Biochemist: The target is a TusA family sulfurtransferase from Actinomycetes: MADVVIDCLGEFCPMPVIKLNKAVEKAAPGTTIEILSDDEGSKVDIPVWCRMRGQELVSQEARDGGWAFVVKVA

The starting binder is a nanobody, numbered sequentially along its chain: EVQLVESGGGLVQPGGSLRLSCAASGRGFSTYHMAWFRQAPGQEREFVAGIHRTGGSPLYADSVRGRFTNSRDNSKNTLYLQMNSLRAEDTAVYYCAAIKSTILDKNKAEEDADYWGQGTLVTVSS

In silico complex, binder last:
Amino acid sequence: MADVVIDCLGEFCPMPVIKLNKAVEKAAPGTTIEILSDDEGSKVDIPVWCRMRGQELVSQEARDGGWAFVVKVA
Amino acid sequence: EVQLVESGGGLVQPGGSLRLSCAASGRGFSTYHMAWFRQAPGQEREFVAGIHRTGGSPLYADSVRGRFTNSRDNSKNTLYLQMNSLRAEDTAVYYCAAIKSTILDKNKAEEDADYWGQGTLVTVSS
């Protein structure tokens, strides 16, 4: 169960990563963020961003018309 | 630009169930994230549940998780809250709210809410 949901459906690179970064900067450690994207680039960009920034990618699941990525703030 | 009216409140015994509705009029219901709040006498208003504009990704306050189910029907411009296993501490005025922001954060939803209903009273008493 996420604490924050970021709606990026219909948005293209780099907007999903920008919004994720902004949300992580404001969040306390342990916060779970679900980001919703239908941009194909997000399937690479979000996991890469998590690895580069030391954030935990908890899950990535297919949803209607896109993907839901769950990130736990370190 | 959306107007919200809650209904379905009433008196119920502990352990009972109620289903609240929030009817939206005006434009663009399907573009808003939606949330339920409640305010008990003498308390600050608190987040109860939220839901993404498409009807997915529900969020819940810890106090209601597993007992309440938030849902929406965009074809009817209506938001629902199914409340099961009601307890005395669930007694409150329940409000629905519409949120334009692309972020639905249970800790900021009240601040981010753009439109509010007038509320419906739920009383849980033996």

Which site are we considering?

Structural biologist: It comprises the target's strand residues V4 to D7, E34, L36 and R63, and loop residues M1 to D3, C8, L9 and E11. All structures and binding effects here are predictions, not measurements. The starting nanobody, our first reference, has no reliable pose.

Biochemist: What does P58→D/L59→F in the binder's CDR2 do?

Structural biologist: Computed binding goes down. Neither the reference nor this design, with its added acid and aromatic ring, docks convincingly, so contacts cannot explain the difference.

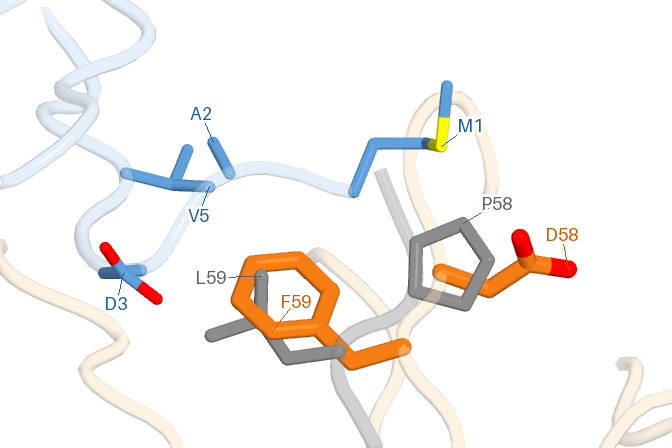
P58→D/L59→F near target M1, A2, D3 and V5, with old side chains gray, new ones orange and target residues blue. Here and below, any dashes link polar atoms that lie close in one sampled model; the description keeps to bonds found in a majority of the models.

Biochemist: And T54→L/L104→Y, in CDR2 and CDR3?

Structural biologist: It underperforms in silico. Both side chains grow, but the binder still finds no dependable position on the target.

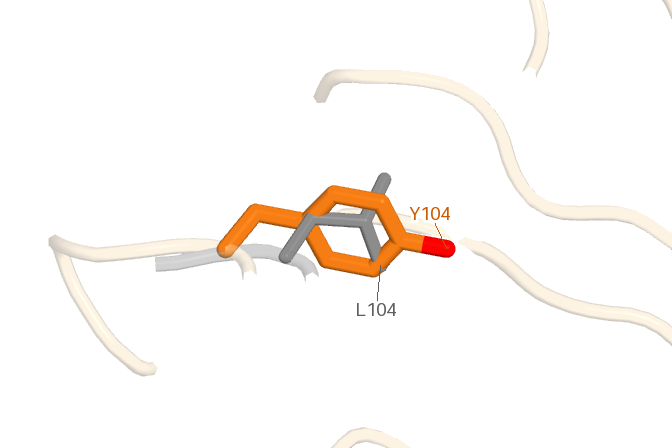
L104→Y, with the old binder overlaid on the new pose and no target residue close enough to draw.

Biochemist: What about reversing a CDR3 charge with D105→R?

Structural biologist: Computed binding drops. The pose remains uncertain, so I cannot assign the arginine a partner or a clash.

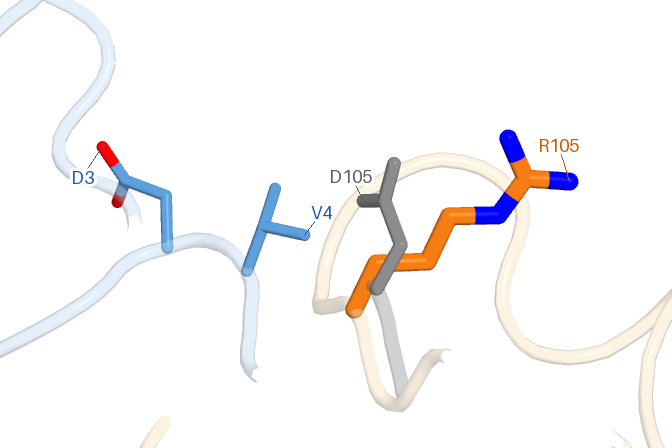
D105→R beside target D3 and V4.

Biochemist: How does I103→L/D105→K fare in that loop?

Structural biologist: This also underperforms in silico, with no trustworthy pose. Both designs with a positive residue at 105 fall behind, though here the leucine could contribute.

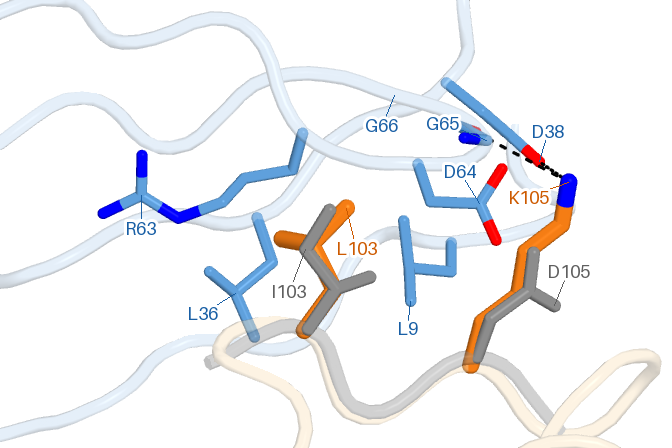
I103→L/D105→K near target L9, L36, D38 and R63, with the old binder overlaid on the new pose.

Biochemist: What happens with T102→R/E110→R, also in CDR3?

Structural biologist: Computed binding goes up, and this becomes the reference. A defined pose now appears. The binder's R102 lies against target D7, forms a salt bridge with it and pairs with it backbone to backbone. It also hydrogen-bonds to the main chain of D7 and L9. Arginine's long reach and positive, hydrogen-donating tip suit that acidic spot. R110 has no lasting target contact, so R102 looks the likelier cause, but the replacements are not separated.

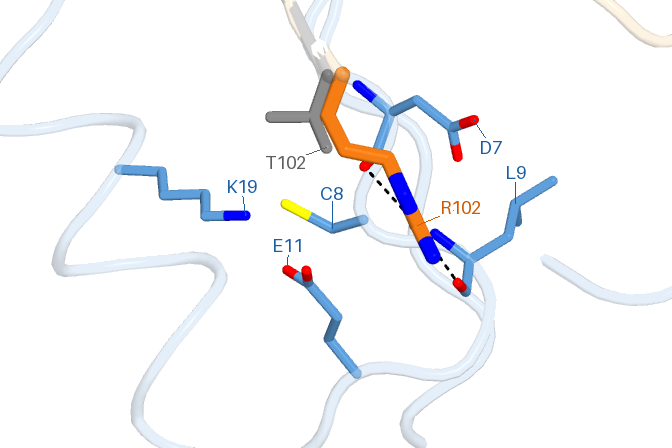
T102→R with target D7, C8, L9, E11 and K19.

Biochemist: From there, what does S57→H/I103→K do across CDR2 and CDR3?

Structural biologist: Computed binding falls sharply, and the pose dissolves. In the reference, S57 rests on target V5 and hydrogen-bonds to E34 and R63, while I103 only grazes V4, V5 and I6. Histidine may fit serine's space poorly, or lysine may be unwelcome beside that hydrophobic stretch.

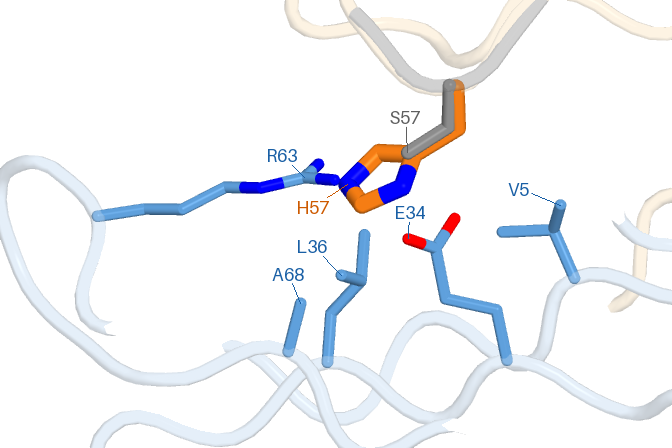
S57→H, overlaid on the earlier pose, with target V5, E34, L36 and R63.

Biochemist: And H52→L/L104→E, in the same two loops?

Structural biologist: It underperforms badly in silico, with no credible docking. The reference's H52 hydrogen-bonds to target D7 and sits against D7 and L36, and leucine cannot supply that side-chain bond. L104 pairs with target V5 through the backbone, which glutamate could in principle preserve, though it brings charge near a nonpolar residue. Either replacement could be responsible.

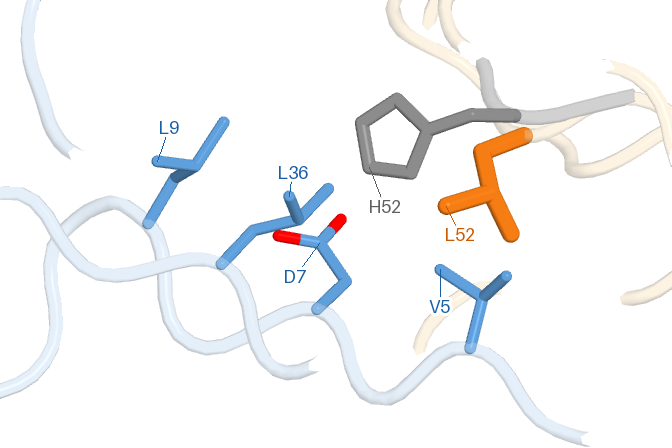
H52→L, overlaid on the earlier pose, with target V5, D7, L9 and L36.

Biochemist: What of S57→L/L59→Y, both in CDR2?

Structural biologist: Computed binding goes down steeply, and no clear pose survives. Leucine lacks the hydroxyl that lets S57 engage target E34 and R63. Tyrosine also adds bulk where L59 nestles against target A2 and V5.

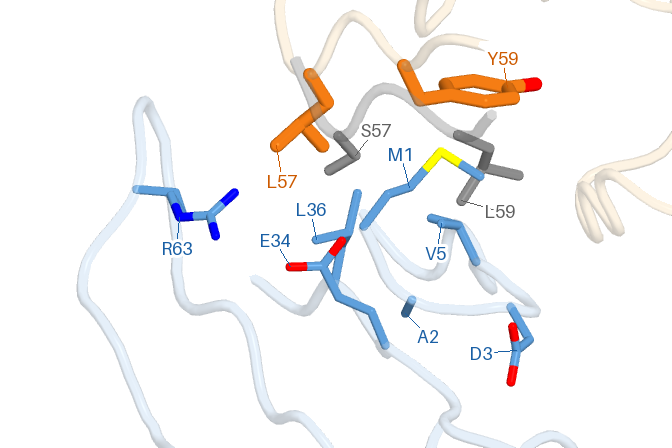
S57→L/L59→Y with target A2, V5, E34 and R63.

Biochemist: And S57→D/L59→I at those positions?

Structural biologist: This underperforms by a wide margin in silico, again without a settled pose. Aspartate might pair with target R63, but it would also face the negative E34, whereas serine's neutral hydroxyl can serve both. Isoleucine's different branching may also disturb the packing on target A2 and V5.

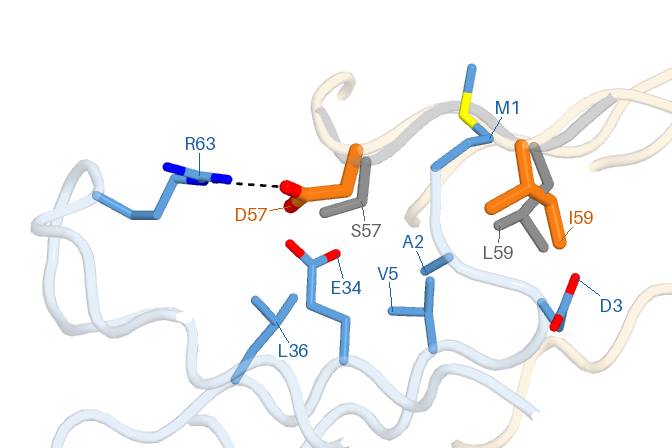
S57→D/L59→I with target A2, V5, E34 and R63.

Biochemist: How about P58→V in CDR2 with K108→D in CDR3?

Structural biologist: It strongly outperforms the reference in silico and takes its place. The binder's K108 only brushes target K26, a like charge, whereas D108 forms a salt bridge with it. V58, like the proline, hardly reaches target M1. Elsewhere, binder D105 also bridges to K26, the G56 backbone gains a hydrogen bond to target R63, and L59 leaves A2. The charge reversal is a plausible explanation, but removing proline could also let CDR2 settle differently.

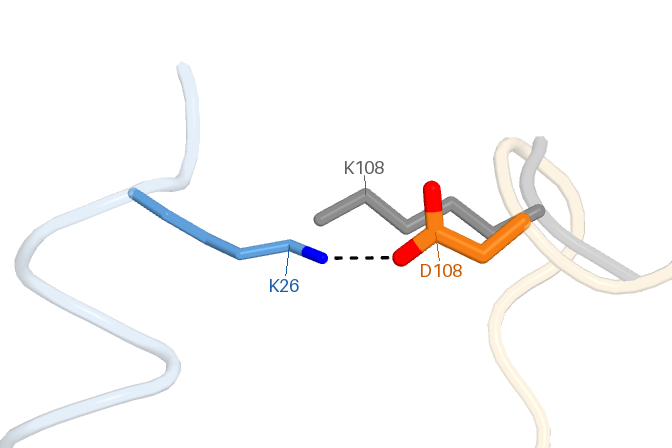
K108→D with target K26.

Biochemist: On that background, what does S57→D/D105→N do?

Structural biologist: Computed binding plunges, and the pose becomes unreliable. Aspartate again replaces the serine between target E34 and R63. Meanwhile, D105 lies on target V4 and pairs with K26, and neutral asparagine cannot keep that salt bridge. I cannot divide the loss between them.

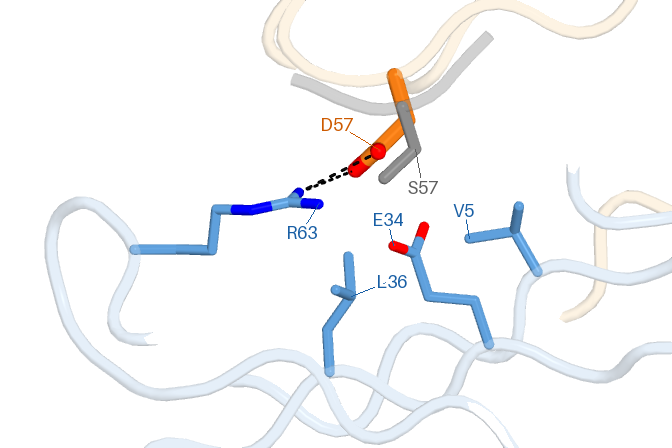
S57→D with target V5, E34, L36 and R63.

Biochemist: What about R53→Y in CDR2 with L104→V in CDR3?

Structural biologist: The design underperforms heavily in silico and has no secure pose. Tyrosine removes the positive charge with which R53 bridges to target D7. Valine could still offer the backbone bond that L104 makes to target V5, so I suspect the lost charge, without being able to exclude the shorter, branched side chain.

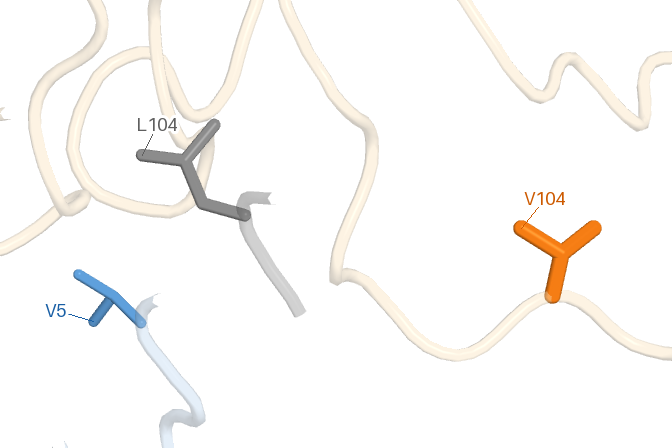
L104→V, overlaid on the earlier pose, with target V5.

Biochemist: And H33→N alone, in CDR1?

Structural biologist: Computed binding goes up substantially, giving a new reference. H33 lies against target D7, while the smaller asparagine makes no consistent target contact. The contacts do not explain the gain. Perhaps removing the ring eases crowding around D7, which binder H52, R53 and R102 also engage.

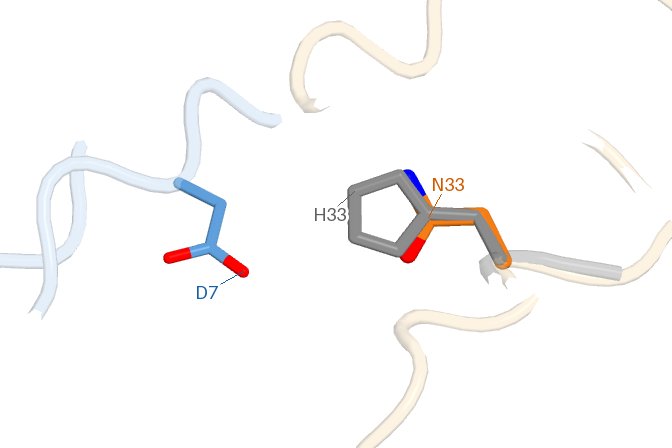
H33→N with target D7.

Biochemist: What comes of G56→E in CDR2 with L104→I in CDR3?

Structural biologist: It underperforms in silico. The backbone bonds from binder 56 to target R63 and from 104 to V5 both persist, and L59 gains contact with target V4. However, E56 puts a negative charge near target D64. Repulsion is a reasonable inference, although the isoleucine may also carry a cost.

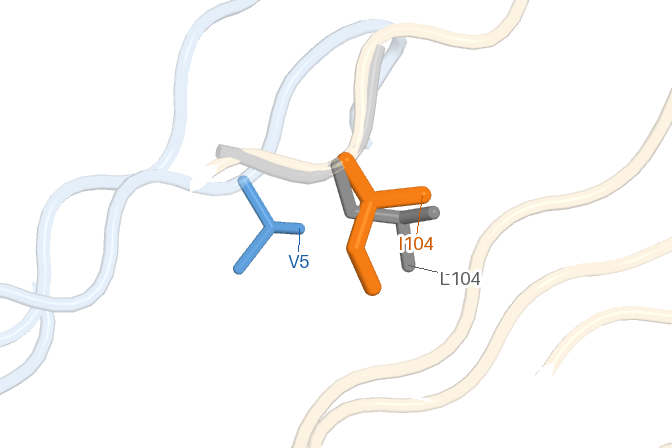
L104→I with target V5.

Biochemist: How does the conservative D105→E behave?

Structural biologist: Computed binding goes down a long way. In the current reference, D105 rests on target V4 but no longer bridges to K26. Glutamate keeps the V4 contact and reaches K26, while binder R102 adds a salt bridge to target E11. These contacts give no reason for the loss, which shows that extra salt bridges need not improve a prediction.

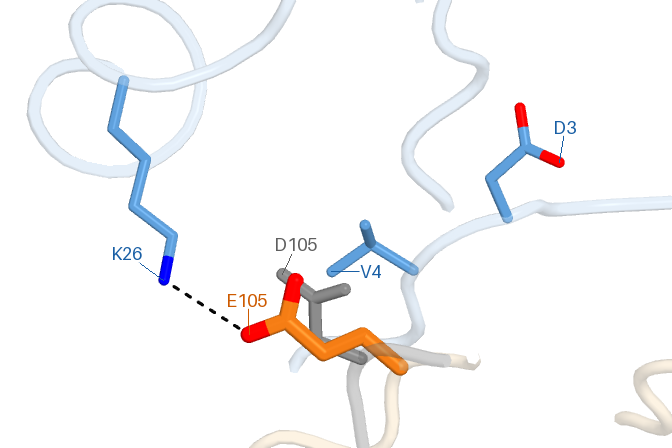
D105→E with target D3, V4 and K26.

Biochemist: And S57→Y by itself?

Structural biologist: It underperforms in silico, though it keeps a pose. Tyrosine spreads over target V5, E34, L36 and R63 and hydrogen-bonds to R63 and D64, but gives up serine's bond to E34. Broader packing apparently does not replace a small hydroxyl that reaches both E34 and R63.

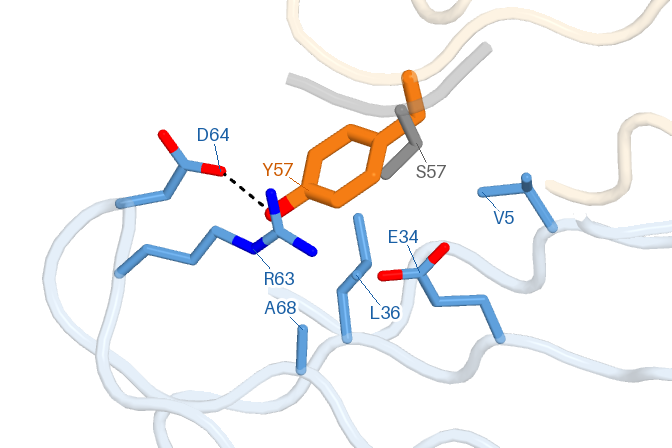
S57→Y with target V5, E34, L36, R63 and D64.

Biochemist: What does I103→Y/L104→A do in CDR3?

Structural biologist: Computed binding drops severely, leaving no convincing pose. A large ring replaces I103, which only skims target V4 to I6, and alanine strips most of the side chain from L104. Together they may distort the segment whose backbone pairs with target V5.

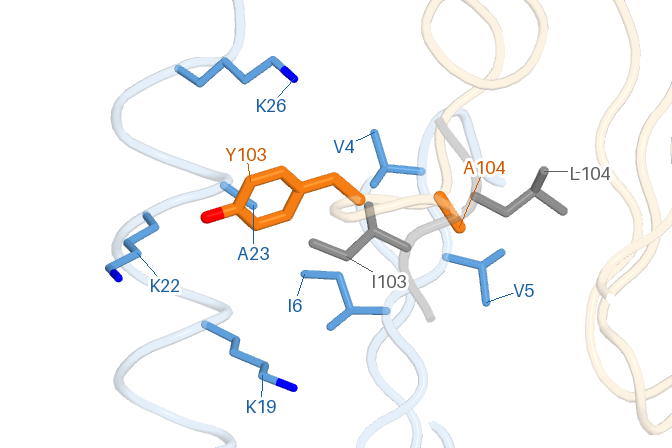
I103→Y/L104→A, overlaid on the earlier pose, with target V4, V5, I6 and K26.

Biochemist: And S57→W/R102→K, across CDR2 and CDR3?

Structural biologist: This greatly underperforms in silico, and the docking becomes uncertain. Tryptophan puts a bulky ring in serine's place by target E34 and R63. Lysine keeps the charge of R102 but lacks its broad guanidinium group, so it probably cannot reproduce the network with target D7 and L9. Both are plausible causes.

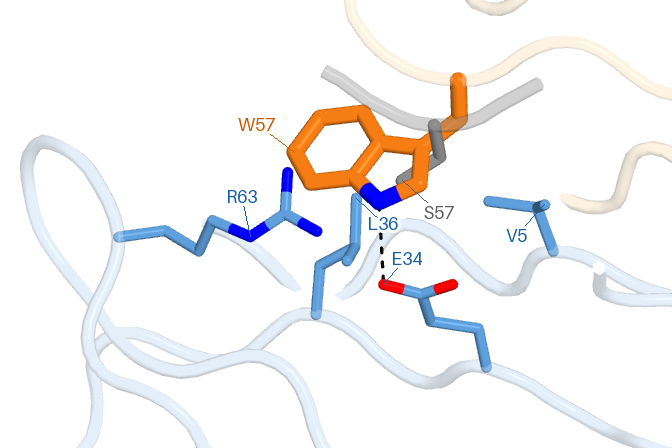
S57→W with target V5, E34, L36 and R63.

Biochemist: Which design comes out best overall?

Structural biologist: The one carrying H33→N/P58→V/T102→R/K108→D/E110→R. It far outperforms the start in silico and has a confidently predicted interface. Its sequence is: EVQLVESGGGLVQPGGSLRLSCAASGRGFSTYNMAWFRQAPGQEREFVAGIHRTGGSVLYADSVRGRFTNSRDNSKNTLYLQMNSLRAEDTAVYYCAAIKSRILDKNDAREDADYWGQGTLVTVSS

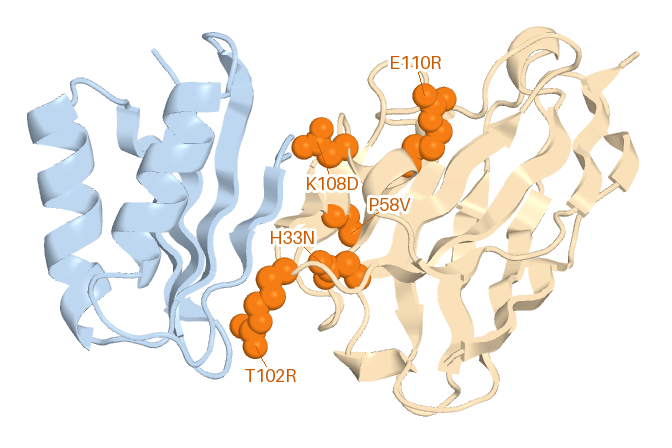
The whole final complex, with the target pale blue, the binder pale orange and side chains that differ from the start as orange spheres.

Biochemist: So what does this target want from a binder?

Structural biologist: The predictions favor a CDR3 running along the target's N-terminal strand, with binder R102, L104 and K106 pairing through their backbones with target D7, V5 and D3. Positive and hydrogen-bonding side chains meet the target's acids: R102, R53 and H52 surround D7, and K106 forms a salt bridge with D3.

In CDR2, they favor a small neutral hydroxyl at 57, between target E34 and R63, with the G56 backbone also bonding to R63. Packing completes the site: binder H52 on target L36, L59 on D3 and V5, D105 on V4, and framework Y60 and R65 on M1. Asparagine is preferred to histidine at 33. Valine at 58 and aspartate at 108 help as a pair, although the salt bridges to target K26 do not persist in the final model.

The predictions argue against bulk or charge at 57, lengthening or reversing the acid at 105, and probably an acid at 56 near target D64. Every design that alters H52, R53, I103 or L104, or replaces R102, also loses computed binding, though always alongside another replacement, so keeping those residues is the cautious choice.